An aspartate at the end of a helix rich in acidic residues marked one edge of this site, on the bacteriophage T5 Orf172 DNA-binding domain-containing protein from Shewanella. The binder set against it was a 78-residue miniprotein with three helices. All structures and binding outcomes here were predicted by computer rather than measured.

Target sequence: MRFSNTNDPHGPGFIYVMREPENLNQIKIGLSIDPIRRARDLDTTGRAQELDVYFAMQVDDMKKVETIIHNYFDHLRYPGTEFFMVVHPLQEVDLGNPKYLDELTMDIYLDTRIEEICDGLSSIGIKWHEVSISYLRQKHFESENNGGGFW

Starting binder: MDDSEEREPWMDRTIDRLREAIAEFEEEGEDEEELEEFEHLARFARAELREFESFPGTSVYRFLRRILDVLSRFLRRR

In silico complex, binder last:
Amino acid sequence: MRFSNTNDPHGPGFIYVMREPENLNQIKIGLSIDPIRRARDLDTTGRAQELDVYFAMQVDDMKKVETIIHNYFDHLRYPGTEFFMVVHPLQEVDLGNPKYLDELTMDIYLDTRIEEICDGLSSIGIKWHEVSISYLRQKHFESENNGGGFW
Amino acid sequence: MDDSEEREPWMDRTIDRLREAIAEFEEEGEDEEELEEFEHLARFARAELREFESFPGTSVYRFLRRILDVLSRFLRRR
Repeated sequence: MRFSNTNDPHGPGFIYVMREPENLNQIKIGLSIDPIRRARDLDTTGRAQELDVYFAMQVDDMKKVETIIHNYFDHLRYPGTEFFMVVHPLQEVDLGNPKYLDELTMDIYLDTRIEEICDGLSSIGIKWHEVSISYLRQKHFESENNGGGFW
Repeated sequence: MDDSEEREPWMDRTIDRLREAIAEFEEEGEDEEELEEFEHLARFARAELREFESFPGTSVYRFLRRILDVLSRFLRRR
């Protein structure tokens, strides 16, 4: 029997949405007990900006919630990855791709998808609690202090 | 329940950003590309609302409704 409360993806933790700073139509939906550290760990080069944690929620069963969300948005998945589109390219072409308000427009698109997630989880009785990015940074800082044993 | 973070205040910030973008557009000059952006957002909000028209009590419906209301008032003035 293998149990690990800190590394068990079926236990409590966070569901996060991270966004590519250089492609606002590319997000990662995943699970972590420390999304701040996870964002750093996903940075594969020293040249690009780190993934930006856009949204996070605290849940009781990370893997269950991640699976539900991934299944719901499978039609927006970049094939073979855990990255998703915020809006399908055919829908984007049909609606236009505005230049001047790209970030606000993409934020409105992403907020719509996030509201869908939250409504969907509530509709099937899954408890979730949105947490701020500053809360996640504080929790990350506490985790590193607990792991630092030099003094 | 912990009251540290709720979904509704974040939604309000995005609505306020849209209002500010409209106000800036009206003050700084009425660039045709910016107007097309607002018309695009209104079309998006209408299309998405059709997906959720049977669920008017949901957060996604309320968010899209607010987006469309802000844009419709602005675009009607033109």

In the starting model, that aspartate, the target's Asp119, hydrogen-bonded to the backbone of binder Ser59 and Val60. The binder's Leu41, Phe44, Phe63, Leu64 and Ile67 covered a patch around target Ile108, Tyr109 and Thr112, flanked by salt bridges. Each round made replacements in the parent, meaning the best design so far.

Round one changed glutamate 24 to arginine and valine 60 to alanine, and came out far behind in the prediction. Position 24, in the binder's first helix, had no stable contact either way. Ala60, in the third, kept valine's contacts with target Glu115 and Asp119. Binder Glu37 lost its hydrogen bond to target Thr105, which hardly explained so large a drop.

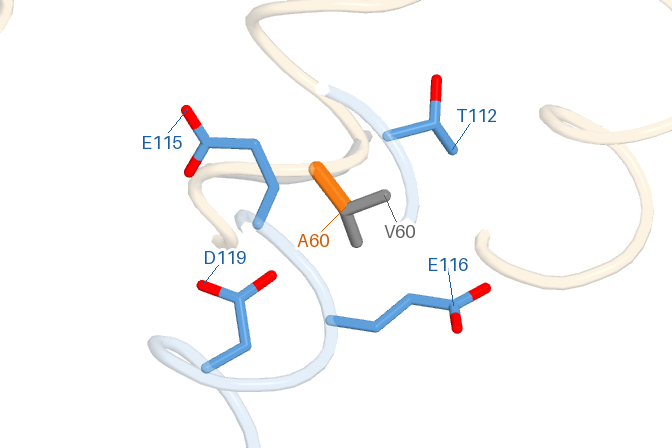
Valine 60 to alanine, with the old side chain gray, the new one orange, and target Thr112, Glu115, Glu116 and Asp119 blue. Throughout, dashed lines are the polar contacts of just the one model drawn; only those that persist from model to model count as bonds in the text.

Round two paired glutamate 24 to arginine with glutamate 48 to asparagine and fell behind the parent. In the binder's second helix, Glu48 had formed a salt bridge with target Arg113 and a hydrogen bond with Gln91. The shorter, neutral asparagine made neither, a plausible cost, while binder Arg24 again found no partner.

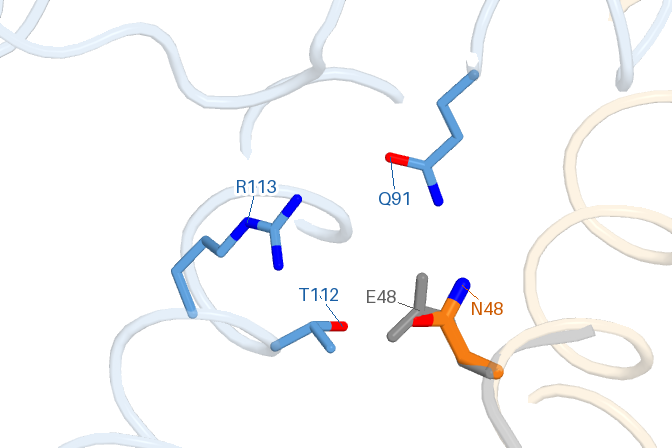
Glutamate 48 to asparagine, beside target Gln91, Thr112 and Arg113.

Threonine 14 to isoleucine and valine 60 to alanine left round three behind in the prediction. Binder position 14 traded a hydrogen bond with target Asp111 for packing against Ile108, and Ala60 kept valine's partners. The binder's Trp10, Glu37 and His40 also lost contacts, so the cause may have been spread out.

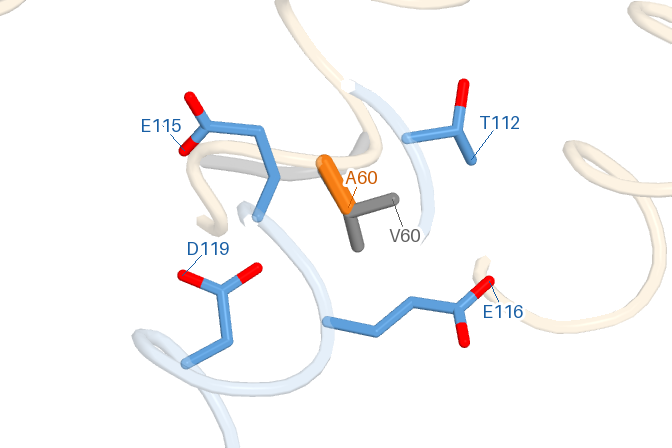
Valine 60 to alanine, near target Glu115 and Asp119.

Round four, arginine 43 to alanine with threonine 58 to proline, finished far behind. The binder could no longer be placed reliably. Its Arg43 had hydrogen-bonded to the backbone of target Leu95, and its Thr58 had rested against target Asp119. Alanine cannot make that bond, and proline may have distorted the loop before the third helix.

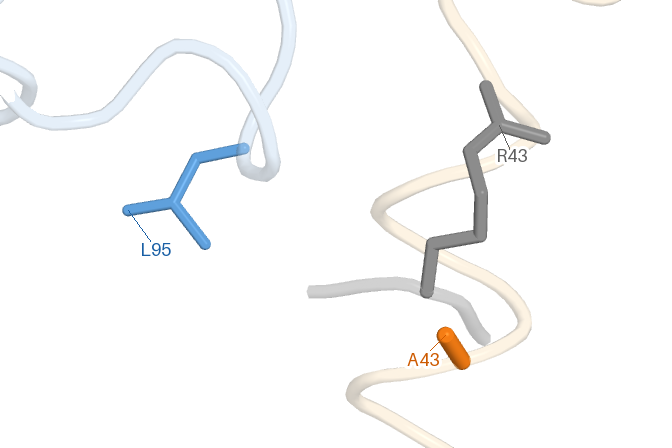
Arginine 43 to alanine, with target Leu95.

Round five changed leucine 18 to phenylalanine, glutamates 34 and 48 to aspartate, and phenylalanine 63 to methionine. The prediction put it far behind, with no trustworthy arrangement of the complex. Binder Phe63 had covered target Ile108, Asp111 and Thr112, and binder Glu48 had reached target Arg113. Removing the ring or shortening the acid could have hurt, but neither was tested alone.

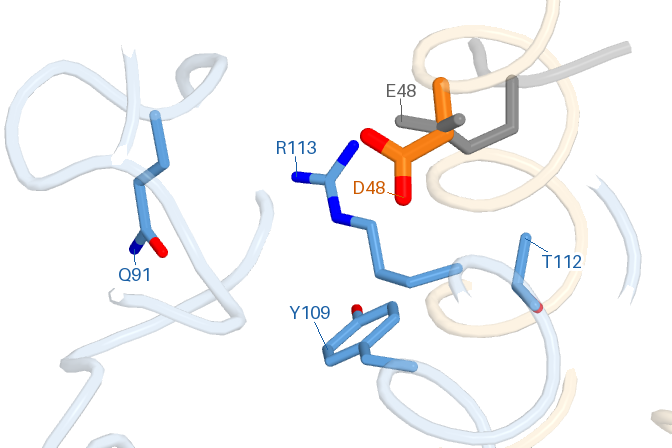
Glutamate 48 to aspartate, among target Gln91, Tyr109, Thr112 and Arg113.

With arginine 17 to histidine and serine 59 to glutamate, round six came out behind. Binder His17 still lay against target Leu104 but lacked the salt bridge to Asp107. Binder Glu59 kept the backbone bond to target Asp119 while bringing a negative charge near Glu115. Both replacements probably suited this acidic surface poorly.

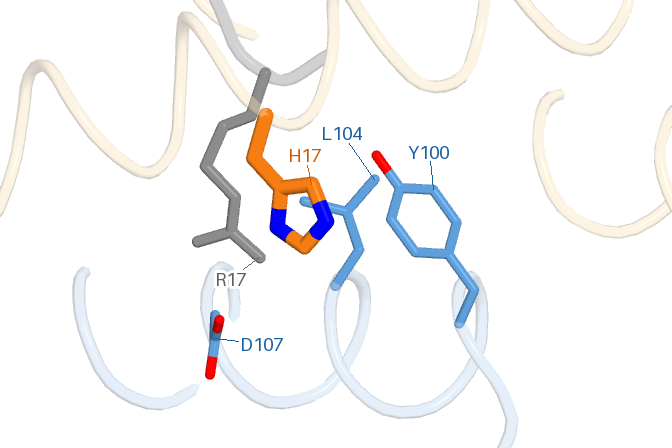
Arginine 17 to histidine, beside target Tyr100, Leu104 and Asp107.

Round seven took phenylalanine 52 to arginine and valine 60 to phenylalanine, and landed far behind. Binder Arg52 gained a salt bridge to target Glu116 but sat near the like-charged Arg113. Binder Phe60 spread across more of the target helix, yet its backbone bond to Asp119 was gone. The bulky ring may have disturbed the close fit there.

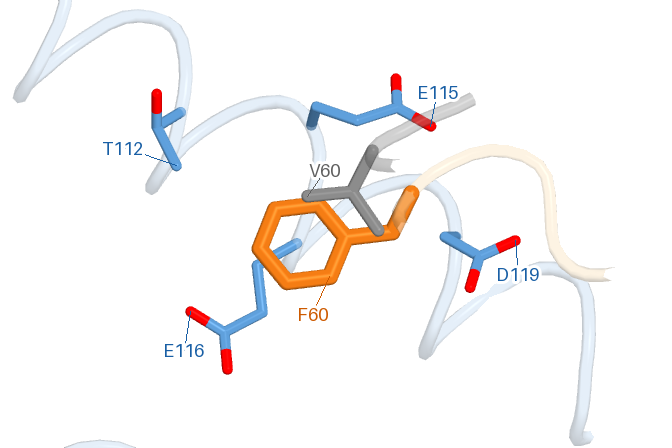
Valine 60 to phenylalanine, against target Thr112, Glu115, Glu116 and Asp119.

In round eight, tryptophan 10 to tyrosine and valine 60 to alanine came out about level with the parent, which was retained. Binder Tyr10 gave up packing against target Tyr54, Phe55 and Ile114 but hydrogen-bonded to Glu115. The binder shifted, and its Ser59 gained a hydrogen bond to target Asp119, so gains may have offset losses.

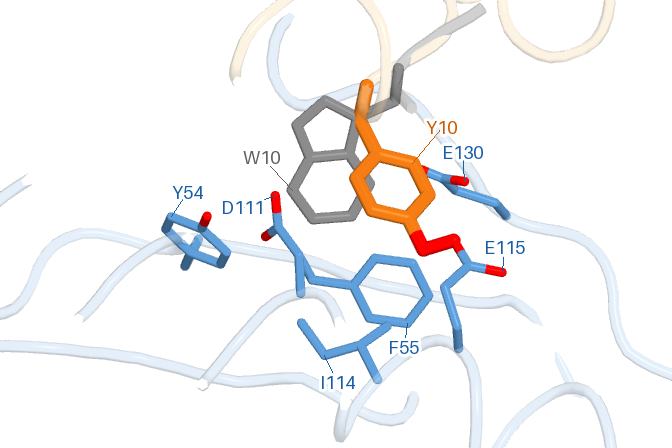
Tryptophan 10 to tyrosine, among target Tyr54, Phe55, Asp111, Ile114 and Glu115.

Round nine combined threonine 14 to serine, glutamate 34 to leucine, glutamate 48 to glutamine and valine 60 to alanine. It trailed in the prediction. Binder Ser14 preserved the bond to target Asp111, and binder Leu34 found target Tyr100 and Leu101. However, the neutral Gln48 lost the salt bridge to target Arg113, again suggesting that this charge mattered.

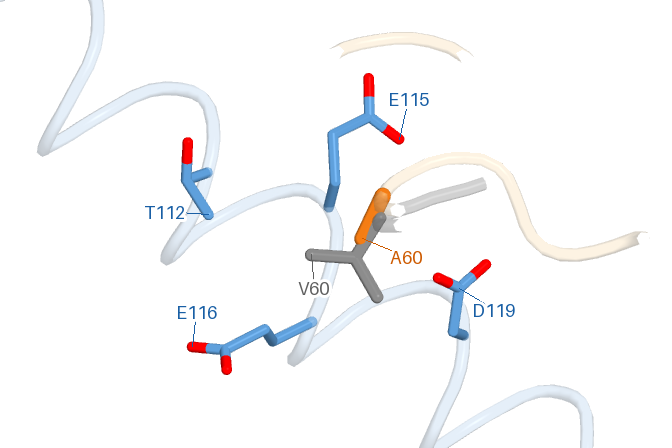
Valine 60 to alanine, with target Thr112, Glu115, Glu116 and Asp119.

Methionine 11 to arginine, arginine 17 to phenylalanine, leucine 18 to tryptophan and glutamate 37 to methionine put round ten far behind. No dependable placement emerged from which to read new contacts. Losing the salt bridge to target Asp107, or crowding two large rings near target Leu104, might have been responsible.

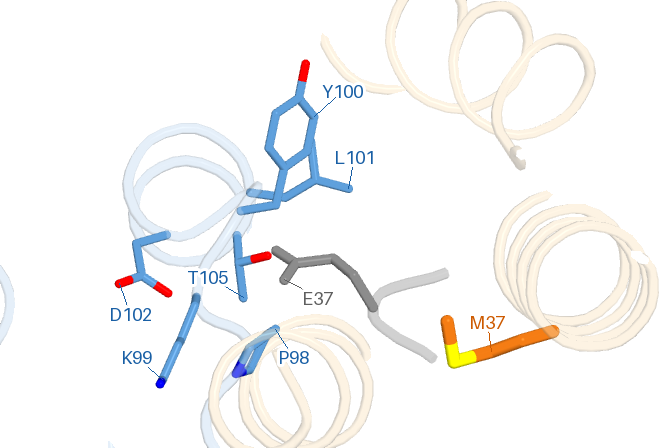
Glutamate 37 to methionine, laid onto the parent's pose near target Leu101, Asp102 and Thr105.

Round eleven changed aspartate 3 to asparagine, glutamate 24 to arginine, glutamate 27 to alanine and glutamate 37 to valine. It came out ahead in the prediction and became the parent. Binder Glu37 had hydrogen-bonded to target Thr105 but sat near the negative Asp102, whereas valine packed against target Asn97 without that repulsion. On the binder, Arg24 now met target Tyr100, Asn3 grazed target His129, and Ala27 had no partner. Shedding four acids probably suited the acidic site, though no single replacement could claim the gain.

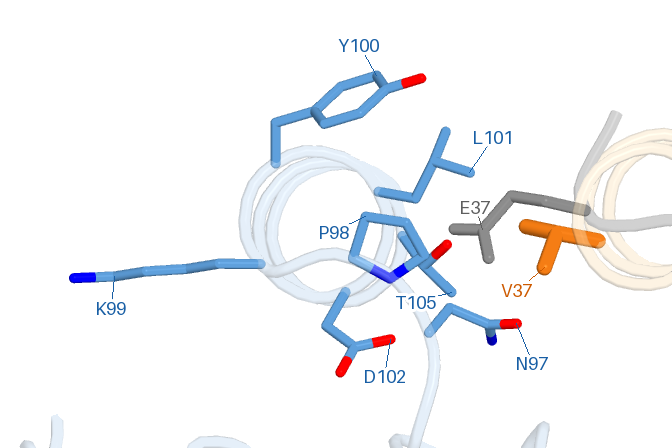
Glutamate 37 to valine, near target Asn97, Leu101, Asp102 and Thr105.

Arginine 17 to valine and leucine 18 to tyrosine sent round twelve far behind this new parent, and the binder's position became uncertain. Its Arg17 had lain along target Leu104 and paired with Asp107, a double role that valine cannot fill. Every round removing that arginine had fallen behind, although always with other replacements present.

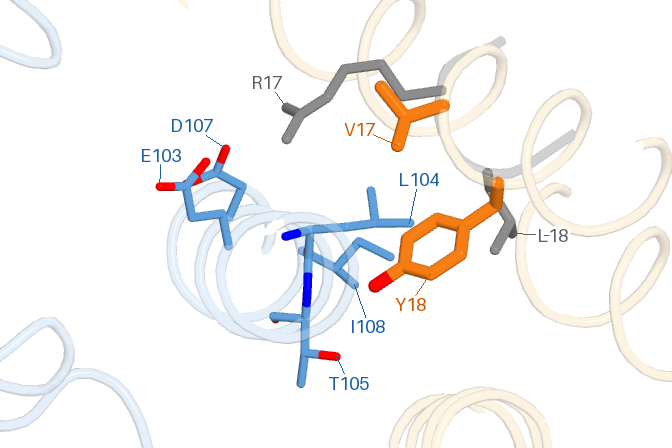
Arginine 17 to valine and leucine 18 to tyrosine, laid onto the parent's pose near target Leu104, Asp107 and Ile108.

Round thirteen, tryptophan 10 to lysine with glutamate 34 to valine, came out ahead, and both were carried forward. Binder Trp10 had packed against target Tyr54 and Asp111, while lysine only brushed Tyr54. Binder Val34 lost glutamate's contact with target Pro98 but kept Leu101, which binder Val37 now also touched. A more positive binder and a nonpolar cover for that leucine may have helped, but the contacts alone did not settle it.

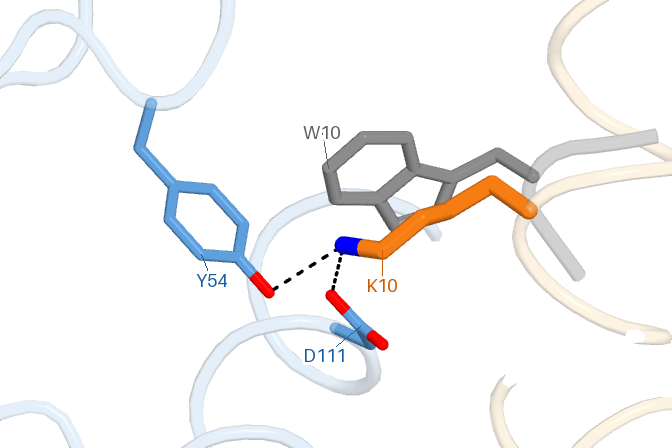
Tryptophan 10 to lysine, beside target Tyr54 and Asp111.

In round fourteen, aspartate 2 to histidine and leucine 18 to phenylalanine came out behind. Binder His2 scarcely reached target Glu130, and binder Phe18 added target Ile108 to the existing contact with Leu104. The binder's Arg7 lost its packing against target Trp128. The cause was unclear, though every aromatic tried at binder position 18 had belonged to a losing design.

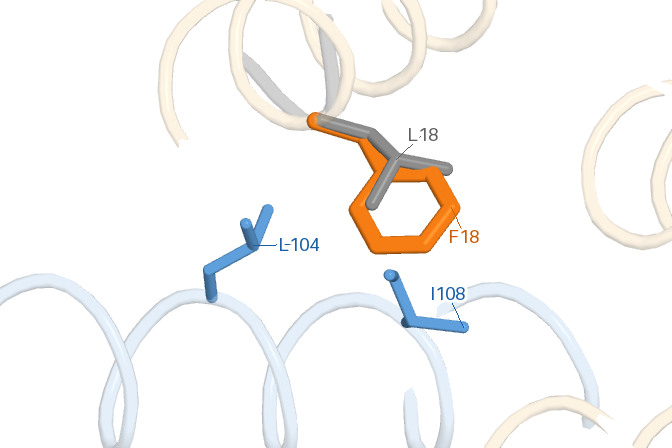
Leucine 18 to phenylalanine, against target Leu104 and Ile108.

Round fifteen changed asparagine 3 to aspartate, threonine 14 to isoleucine, arginine 24 to glutamate and alanine 27 to glutamate. The prediction was roughly a tie, and the parent stayed. Binder Ile14 again exchanged target Asp111 for Ile108, and binder Glu24 only skimmed target Tyr100. Undoing three replacements from round eleven at little cost pointed toward the fourth, Val37, although Ile14 could have masked a loss.

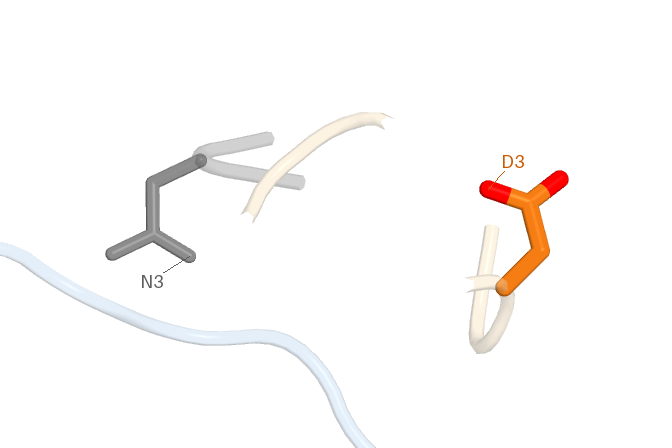
Asparagine 3 to aspartate, with the parent laid onto the new pose and no target residue near enough to draw.

Glutamate 6 to phenylalanine and valine 60 to alanine left round sixteen about even, and neither was kept. Binder Phe6 gained packing against target Glu130 and Ser132. Binder Ala60 lost touch with target Glu116 but retained Glu115 and the backbone bond to Asp119. The effects may have been small or may have cancelled.

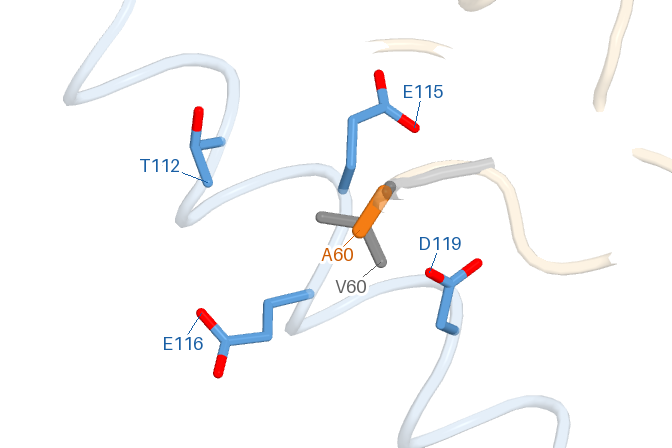
Valine 60 to alanine, facing target Glu115, Glu116 and Asp119.

The best design was therefore the one from round thirteen, which came out far ahead of the start in the prediction and had a confidently modelled interface. It differed from the starting binder in carrying Asn3, Lys10, Arg24, Ala27, Val34 and Val37.

Final binder: MDNSEEREPKMDRTIDRLREAIARFEAEGEDEEVLEVFEHLARFARAELREFESFPGTSVYRFLRRILDVLSRFLRRR

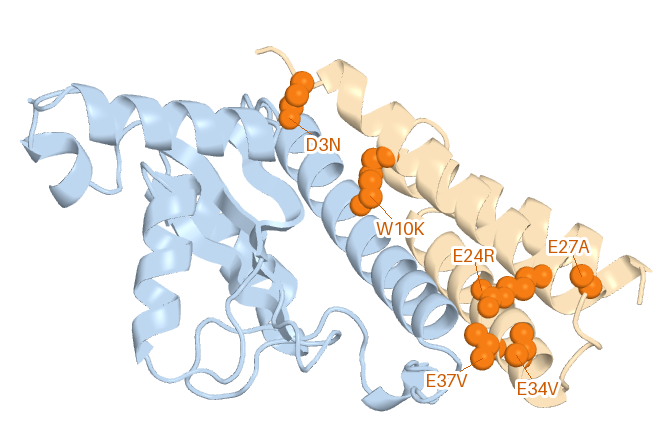
The final complex, with the target pale blue, the binder pale orange, and side chains that differ from the start as orange spheres.

Overall, the predictions favored a nonpolar center with matched charges around it. The binder's Leu41, Phe44, Phe63, Leu64 and Ile67 covered target Ile108, Tyr109 and Thr112, though only Phe63 was ever varied. Binder Val34, Val37 and Phe38 extended that cover to target Leu101. At the rim, the best design kept Arg7 for target Glu115 and Glu130, Arg17 for target Asp107, and Glu48 for target Arg113. A compact side chain at binder position 60 went with intact backbone bonding to target Asp119, whereas position 10 did not need a ring.

The predictions disfavored designs that removed binder Arg17, shortened or neutralized Glu48, or put an aromatic at position 18 or 60, a proline at 58, or an acid at 59. They also leaned away from acids at binder positions 34 and 37. Because replacements always came in groups, each of these preferences remained an inference.